Side-chain requirements of a minibinder against a Mycena DUF5648 protein

A protein surface that mixes hydrocarbon with polar groups poses a double problem: a partner must fit against the apolar side chains while compensating any polar groups that it shields from water. The site considered here, on a DUF5648 domain-containing protein from Mycena, was such a surface, with aromatic and aliphatic residues lying among amides, hydroxyls and exposed backbone. It was addressed with a 65-residue minibinder. All structures and outcomes described here were computed, and none was tested by experiment.

The target sequence, possibly a single domain of the protein, was: MRLLLSAVYFCITLASALRVNEPAVVMSRDNQTCGDPSDVVPYYQHYSSAVTDYYYTADAALVNTVITSYHYTFQRVAGLVFITQQPSTVPFYRLYLSSGVDFYTTNTTERDIAIKQGYAEGDPTDPLTYIYPTEICGAVPFYRIYKSSQQATYYTTSESEKLDFIANQGYVDQGIAGYILPLVPSQCT

The starting binder sequence was: MSELSEEDRRIVERYADERNLEVEYVALGINGRLYVFFTPNEDDDDDDGDVEIFELHDGRLRRRR

Here is the predicted structure of the unmutated complex.
Amino acid sequence: MRLLLSAVYFCITLASALRVNEPAVVMSRDNQTCGDPSDVVPYYQHYSSAVTDYYYTADAALVNTVITSYHYTFQRVAGLVFITQQPSTVPFYRLYLSSGVDFYTTNTTERDIAIKQGYAEGDPTDPLTYIYPTEICGAVPFYRIYKSSQQATYYTTSESEKLDFIANQGYVDQGIAGYILPLVPSQCT
Amino acid sequence: MSELSEEDRRIVERYADERNLEVEYVALGINGRLYVFFTPNEDDDDDDGDVEIFELHDGRLRRRR
């Protein structure tokens, strides 16, 4: 039955752009300034059209669970995060409603307000992630945008994607949620 | 530059072929690690099966847990 090569396969041909034109930042060794880049894990992005929700997890086992049991579609790796406390990182809290609303924040005031509004926080089976609160250690902005008609919160390291969603899909800018290690852009044609 | 895509491609293709898997998705981290998602071949009628997620680094493919 299988007749065609996966288009995804062609996307592993790397863009030249490894843009290694210079060290992104000083990876200082002075007393644990940065987390170890070998300890980051993918932040898996998922979408459900049934509840119009974007769900992010760093747990590879949950990827299969949300696809098969909760009928999410895997979309991409949004970036790289830690699942253990690292130097200079802070928790990236998940706040959720079982009806299918998710958002993520490093801001404890925002977290506490959401909890008072009935959001749950902390799922023992979905590990807490850690990200940088500022643009250090090679991390880049993780933009947060929101579409109130769907209670949909979306995260991206791509400024052009953010601007497109704002201009064309009814999203509003909610600023930078934090800073994560990015992917190298791929070229798929 | 990172022409390791040829060597990495060979490793990924071989793994997929040996296990009758498809390469569903790949992502290259700025940390130099390639993340590879395999799915069962669609010729199986019950292949709503699990995505298998691996990390390729230094020529070695390891399962993400």
């Amino acid at each position: 039955m299988r007749l065609l090569l996966s288009a995804v396969y062609f996307c592993i041909t790397l863009a030249s752009a490894l843009r290694v034109n210079e060290p992104a930042v000083v990876m200082s060794r002075d007393n644990q300034t940065c987390g170890d880049p070998s300890d980051v894990v993918p932040y898996y992005q998922h979408y459900s059209s049934a509840v119009t929700d974007y769900y992010y997890t760093a747990d590879a086992a949950l990827v299969n669970t949300v696809i098969t049991s909760y009928h999410y579609t895997f979309q991409r790796v949004a970036g790289l995060v830690f699942i253990t406390q690292q130097p200079s990182t802070v928790p990236f809290y998940r706040l959720y409603l079982s009806s299918g609303v998710d958002f993520y924040t490093t801001n404890t005031t925002e977290r506490d307000i959401a909890i008072k509004q009935g959001y749950a926080e902390g799922d023992p089976t979905d590990p807490l992630t850690y990200i940088y609160p500022t643009e250090i250690c090679g991390a880049v902005p993780f933009y947060r945008i929101y579409k109130s008609s769907q209670q949909a919160t979306y995260y991206t390291t791509s400024e052009s994607e953010k601007l497109d969603f704002i201009a064309n899909q009814g999203y509003v800018d909610q600023g930078i949620a934090g800073y994560i290690l990015p992917l190298v852009p791929s070229q798929c044609t | 530059m990172s022409e390791l895509s040829e060597e990495d491609r060979r490793i990924v293709e071989r793994y997929a072929d040996e296990r009758n898997l498809e390469v569903e998705y790949v992502a290259l981290g700025i940390n130099g690690r390639l993340y590879v998602f395999f799915t069962p071949n669609e010729d199986d009628d019950d292949d709503d099966g699990d995505v298998e997620i691996f990390e390729l680094h230094d020529g070695r493919l390891r399962r993400r847990r």

In the starting model, the binder's three strands lay against target strand residues, including Tyr44, Phe74 and Val77, and reached the neighbouring helices and loops. A script chose the substitutions, all of them in the binder. Each candidate was compared with the parent, the best design available at that point.

(1) Relative to the parent, E24L made the predicted interaction neither stronger nor weaker. Glu24, in the binder's first strand, had only grazed target Val8, and in a shifted pose the leucine found no steady partner. A hydrophobic side chain presumably offered little without a surface to cover. The starting design remained the parent.

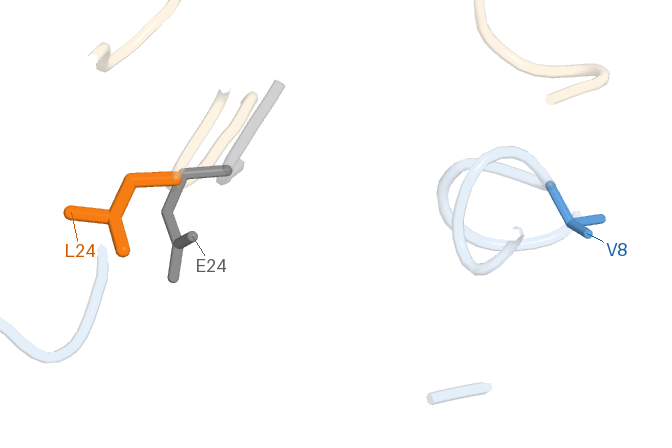
Substitution E24L near target Val8, with the old side chain in gray, the new one in orange and target residues in blue. These views use one predicted model apiece and draw its polar contacts as dashes; a bond that most other predictions lack is treated as absent in the text.

(2) D50S was predicted to make the design a better binder. The binder's loop residue Asp50 had brushed target Asn64; after the pose shifted, serine lightly touched Asn64, Ile67 and Thr68 on the same helical stretch. Such faint contacts hardly explained the gain, although removing a carboxylate beside this uncharged patch may have lowered the cost of displacing water. This candidate became the parent.

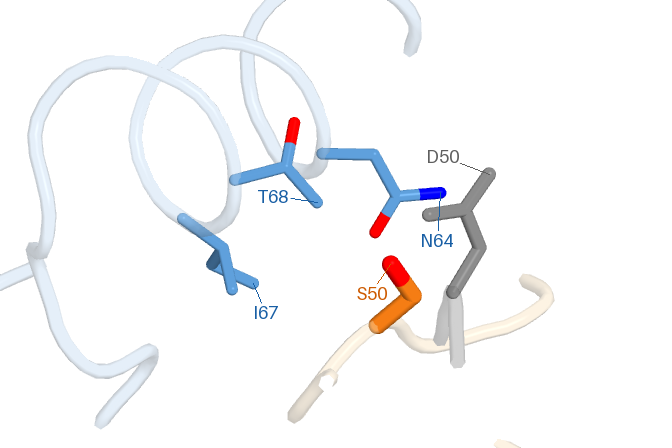
D50S with target Asn64, Ile67 and Thr68, the old binder superimposed on the new pose.

(3) The modelled effect of D48L/R64G was unfavorable for binding. Both positions lay in binder loops. Asp48 had skimmed target Ile67 and Thr68, whereas leucine reached only Ile67. Arg64 had packed against target Val41, and glycine kept only a faint contact with Ala60. The binder shifted and its Arg65 gained a backbone hydrogen bond to target Ala60, evidently without making up the deficit. Neither substitution could be blamed alone, and both were discarded.

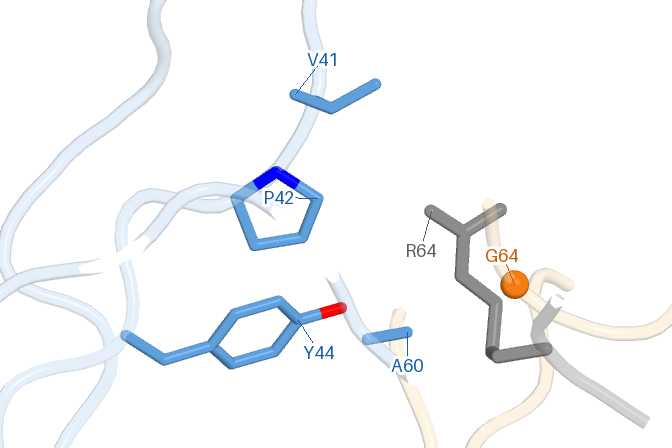
R64G with target Val41, Pro42, Tyr44 and Ala60.

(4) The predicted affinity conferred by Y25F trailed far behind that of the parent. Tyr25, in the binder's first strand, had rested against target Phe74, Arg76 and Val77 and formed a hydrogen bond to the Val77 backbone. In a shifted pose, phenylalanine still met Phe74 and Arg76 but lost both the bond and the packing with Val77. Since the residues differ only by a hydroxyl, that group probably anchored the ring while satisfying a polar backbone group. Tyrosine was retained.

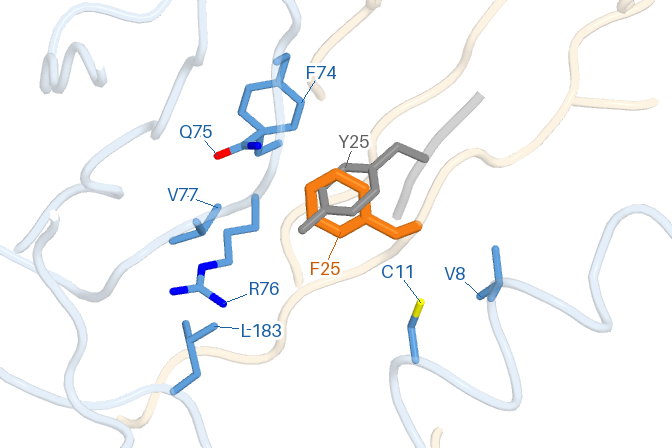
Y25F among target residues including Phe74, Arg76 and Val77.

(5) With E3Q/E22W, computed binding stayed about level. Neither binder glutamate had held a steady target contact. Gln3, in a loop, now packed against target Leu14, while Trp22, in the first strand, lay against target Ser6 and Tyr9 and hydrogen-bonded to Ser6. However, the pose moved and binder Ile53 lost its packing with target Ala60, so gains and losses may have cancelled. The parent was unchanged.

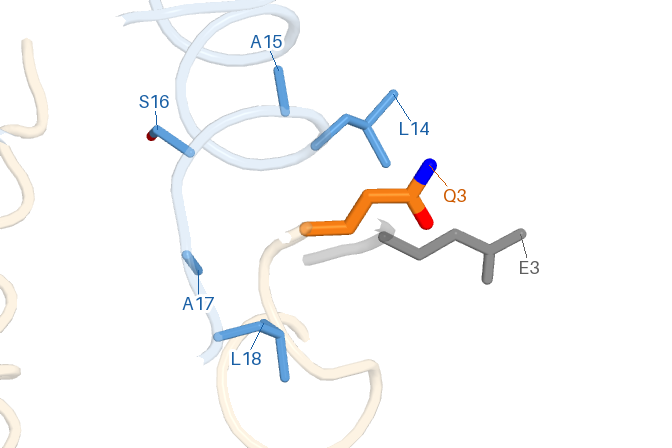
E3Q beside target Leu14 through Leu18, the old binder superimposed on the new pose.

(6) E24L, now tested alongside Ser50, was predicted to be a roughly neutral change. The binder's strand residue exchanged a glancing contact with target Leu4 for an equally faint one with Phe74, and the accompanying shift separated binder Ile53 from target Ala60. Leucine again found no substantial surface to bury and was not kept.

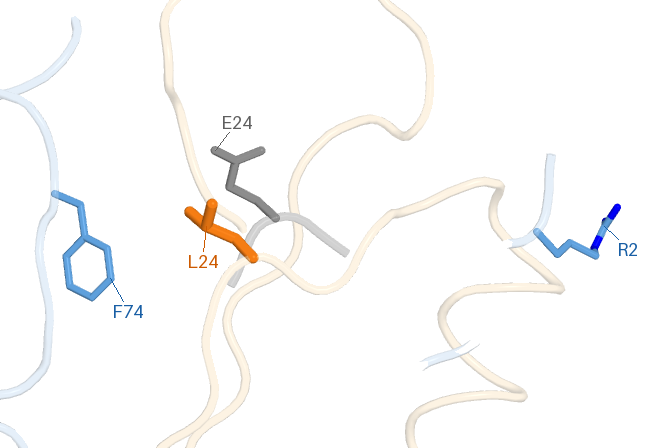
E24L with target Arg2 and Phe74.

(7) Relative to the parent, Y25W/I53N made the predicted interaction far weaker. Binder Trp25 packed against target Arg76, Val77 and Leu183, but lacked tyrosine's contact with Phe74 and its backbone hydrogen bond. In the third strand, Ile53 had covered target Tyr44, Ala60 and Val63; asparagine kept only Tyr44, to which it also hydrogen-bonded. As the pose shifted, binder Val51 gained packing with target Phe74 and binder Arg64 with Pro42. Meanwhile, binder Ala27 left target Val77, and binder Ile30 lost its backbone bond to Pro182. The result was consistent with a need for the Tyr25 hydroxyl, though a polar residue in place of Ile53 may also have contributed. The candidate was rejected.

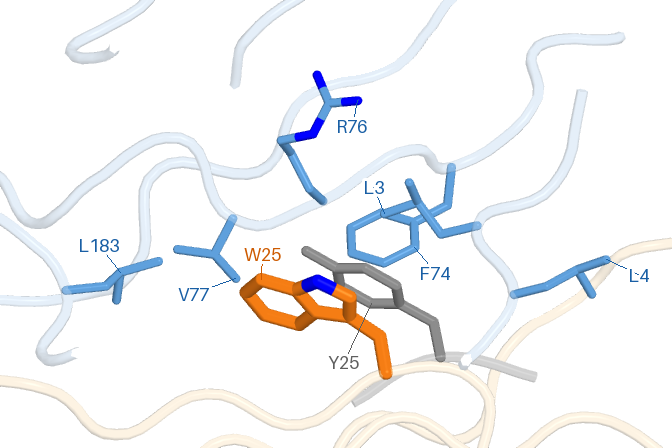
Y25W among target residues including Phe74, Arg76, Val77 and Leu183.

(8) N31L/S50H yielded a binder predicted to be about equivalent to the parent. In the binder's loops, Leu31 packed against target Pro37 and Ser38 where asparagine had met Val40, and His50 replaced serine's faint contacts with packing and a hydrogen bond to target Asn64. The pose shifted, and binder Ile30 gave up its packing and backbone bond with target Pro182 to lie against Pro37, Val40 and Leu80. One set of interactions seemed to have been traded for another, and neither substitution was carried forward.

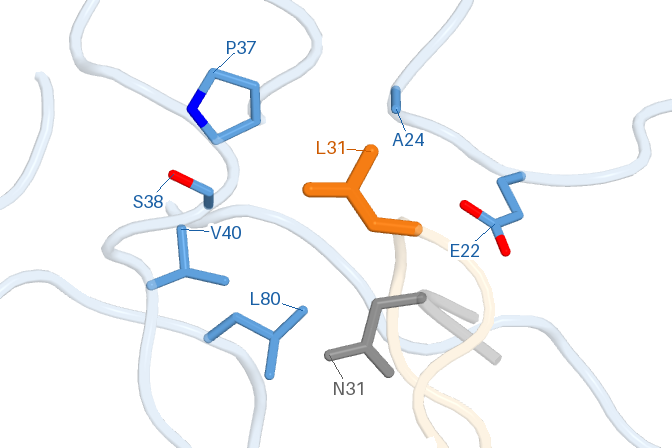
N31L among target residues including Pro37, Ser38, Val40 and Leu80.

(9) The modelled effect of R64L/R65N was favorable for binding. At the binder's C-terminal tail, Arg64 had packed against target Val41, whereas leucine merely brushed Tyr44 and Ala60. Arg65 had grazed target Asp59, Ala60 and Ala61, and asparagine settled against Ala60, which binder Ile53 left as the pose shifted. Shorter, uncharged side chains may have suited this largely apolar edge, but the contacts did not clearly explain the gain. Losing Arg64 was not sufficient in itself, given candidate 3, and neither substitution was tested alone. Both entered the new parent.

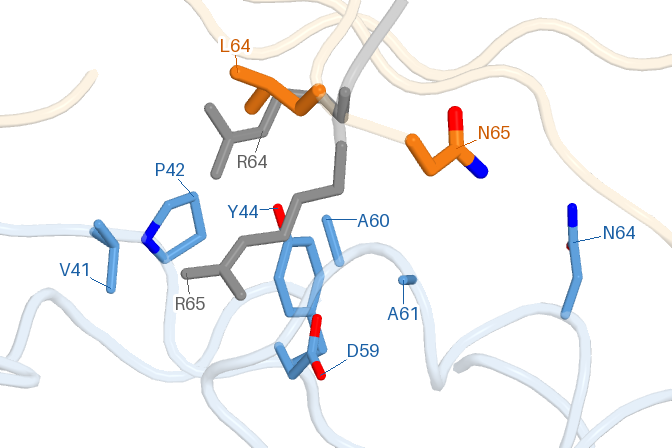
R64L/R65N among target residues including Val41, Tyr44, Asp59, Ala60 and Ala61.

(10) The predicted affinity conferred by M1L/F37M roughly equalled that of the parent. At the binder's N-terminus, leucine lost methionine's faint contact with target Ala15. In the second strand, Phe37 had packed against target Tyr44, Phe74 and Val77; methionine kept the aromatic partners but not Val77. With a shift in pose, binder Ile53 regained target Ala60, and binder Asn31 exchanged packing with Val40 for a hydrogen bond to the Pro37 backbone. A flexible apolar chain could apparently stand in for the ring, but the parent was kept.

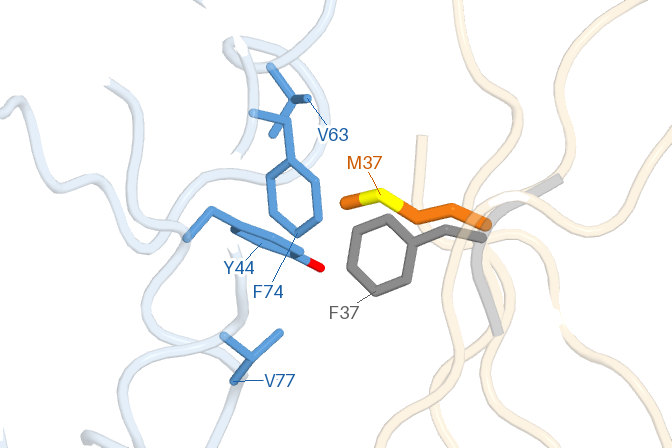
F37M with target Tyr44, Val63, Phe74 and Val77.

(11) With F37W, computed binding went down. Tryptophan, in the binder's second strand, met the same target residues as phenylalanine, namely Tyr44, Phe74 and Val77, so the contacts alone did not explain the loss. Given the shifted pose and the apparent tolerance of methionine, the larger, rigid indole may have fitted this space poorly. Phe37 was retained.

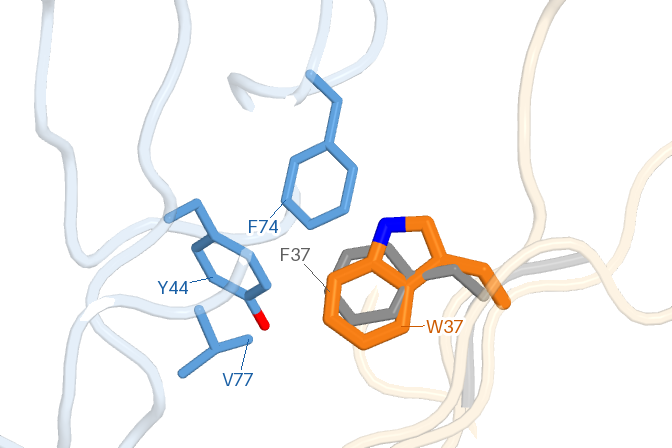
F37W with target Tyr44, Phe74 and Val77.

(12) Y35R was predicted to produce a far worse binder. Tyr35, in the binder's second strand, had lain against target Pro42 and Leu80. Arginine kept Pro42 and hydrogen-bonded to target Tyr44, but lost Leu80, and the binder adopted a different pose altogether. A charged, flexible side chain was probably a poor replacement for a flat ring on this hydrocarbon surface. The substitution was discarded.

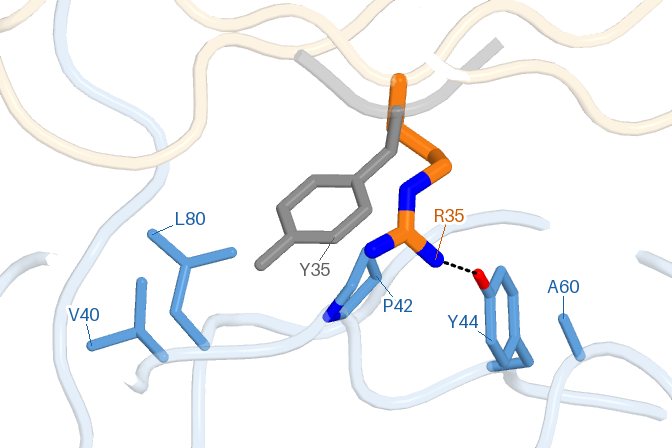
Y35R among target residues including Pro42, Tyr44 and Leu80.

(13) Relative to the parent, E13R/E42R left the predicted interaction essentially unchanged. Glu13, in the binder's helix, had only grazed target Tyr9, while Glu42, in a loop, had packed and formed a salt bridge with target Arg2. Neither arginine made a steady contact. The ion pair seemed to contribute little, as often happens where water competes for the charges. The parent stood.

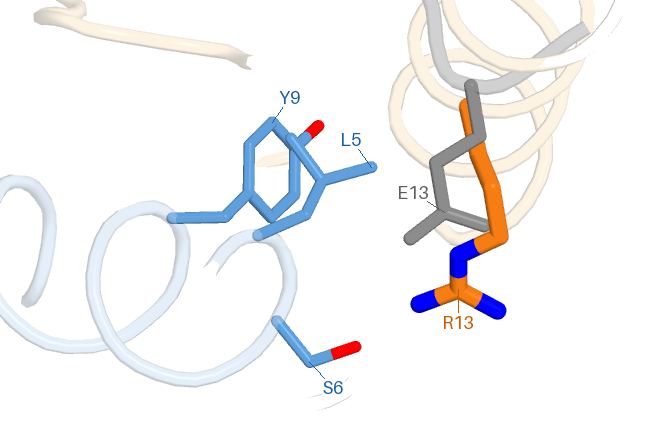
E13R with target Leu5, Ser6 and Tyr9.

(14) N41G gave a design predicted to bind about as well as the parent. Asn41, in a binder loop, had made only marginal contact with target Met1, and glycine made no lasting contact in the shifted pose. The side chain appeared dispensable, but its removal brought no advantage and was not adopted.

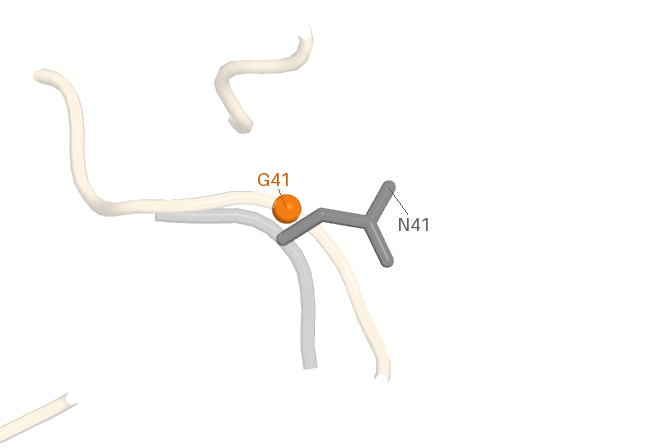
N41G with the old binder superimposed on the new pose and no target residue near enough to be drawn.

(15) The modelled effect of Y35E/V51L was strongly unfavorable for binding. In the parent, the binder's strand residue Tyr35 had covered target Pro42 and Leu80, and the backbone of loop residue Val51 had hydrogen-bonded to target Asn64. The candidate could not be placed reliably on the target, so no new contacts could be assigned. Together with candidate 12, this suggested that either charge was unsuitable at position 35, although a contribution from V51L could not be excluded. Both substitutions were rejected.

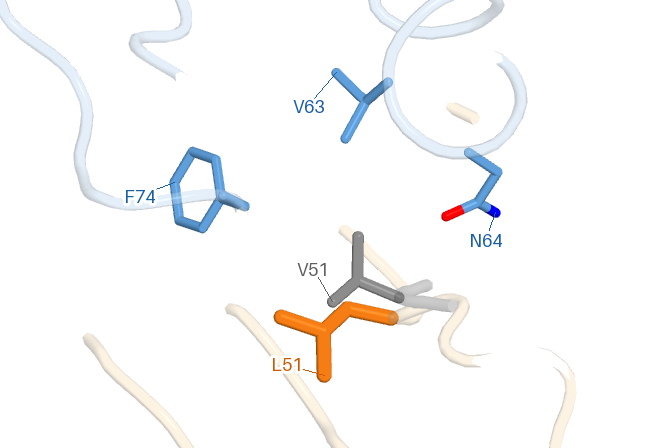
V51L with target Val63, Asn64 and Phe74, the candidate superimposed on the parent's pose.

(16) The predicted affinity conferred by R9I/I30F was close to that of the parent. In the binder's helix, Ile9 kept arginine's packing with target Tyr9 and added Leu5. In the loop, Phe30 preserved isoleucine's packing and backbone bond with target Pro182 and also reached Arg19, Leu183 and Val184. Binder Arg33 gained packing with target Ser38. Why the broader contact brought no benefit was unclear, and the parent was kept.

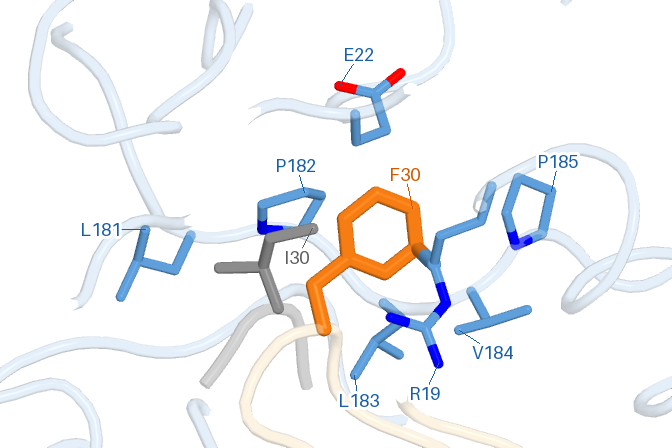
I30F among target residues including Arg19, Pro182, Leu183 and Val184.

(17) With E42M, computed binding held roughly steady. The binder's loop residue lost its packing and salt bridge with target Arg2, and methionine found no other steady partner. The pose shifted, and binder Asn31 gained a hydrogen bond to the backbone of target Pro37. As in candidate 13, the ion pair appeared expendable. The substitution was not adopted.

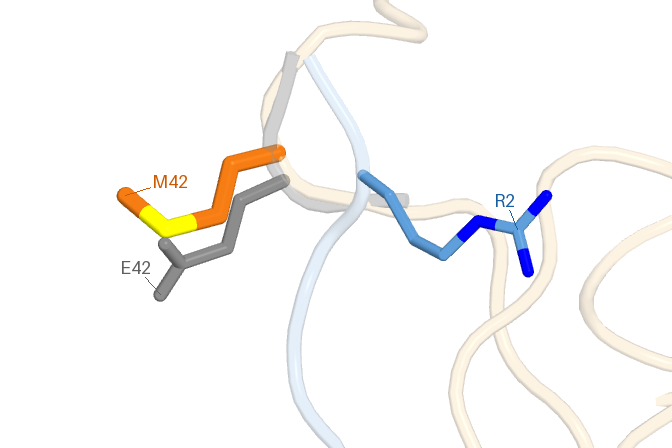
E42M with target Arg2.

The best design overall was candidate 9, which carried D50S/R64L/R65N. It was predicted to bind far better than the starting design, with a confidently modelled interface.

Its sequence was: MSELSEEDRRIVERYADERNLEVEYVALGINGRLYVFFTPNEDDDDDDGSVEIFELHDGRLRRLN

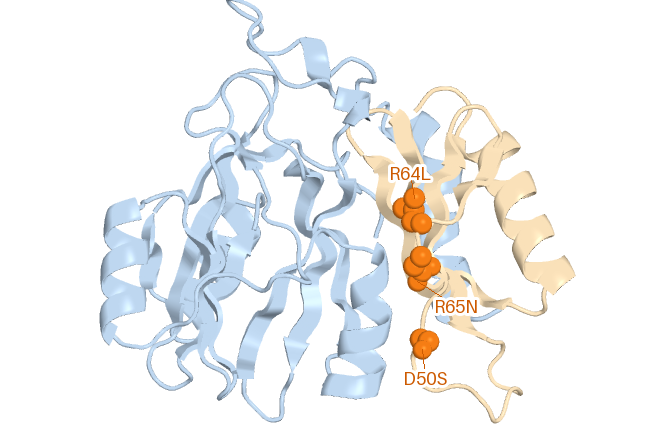
The whole final complex, with the target in pale blue, the binder in pale orange and the side chains that differed from the start as orange spheres.

Taken together, the predictions favored a binder whose strands covered the target's apolar surface with closely fitted side chains. Binder position 25 called for tyrosine, with its ring against target Phe74, Arg76 and Val77 and its hydroxyl available to the Val77 backbone. Position 35 favored its uncharged aromatic ring over target Pro42 and Leu80. Position 37 suited phenylalanine, or apparently methionine, against target Tyr44 and Phe74. Binder Ile53 covered target Tyr44 and Val63, though its importance was never isolated. Backbone hydrogen bonds from binder Leu28 and Ile30 to target Val184 and Pro182, and from binder Val51 to target Asn64, completed the modelled interface.

Beside the target's helical stretch from Ala60 to Thr68, the predictions favored uncharged loop residues: serine rather than aspartate at binder position 50, and leucine with asparagine, as a pair, at positions 64 and 65. Added packing at the periphery brought no clear predicted gain, and the salt bridge to target Arg2 could be spared. The changes the models argued against most clearly were removing the Tyr25 hydroxyl, placing a charge at position 35 and enlarging position 37 to tryptophan.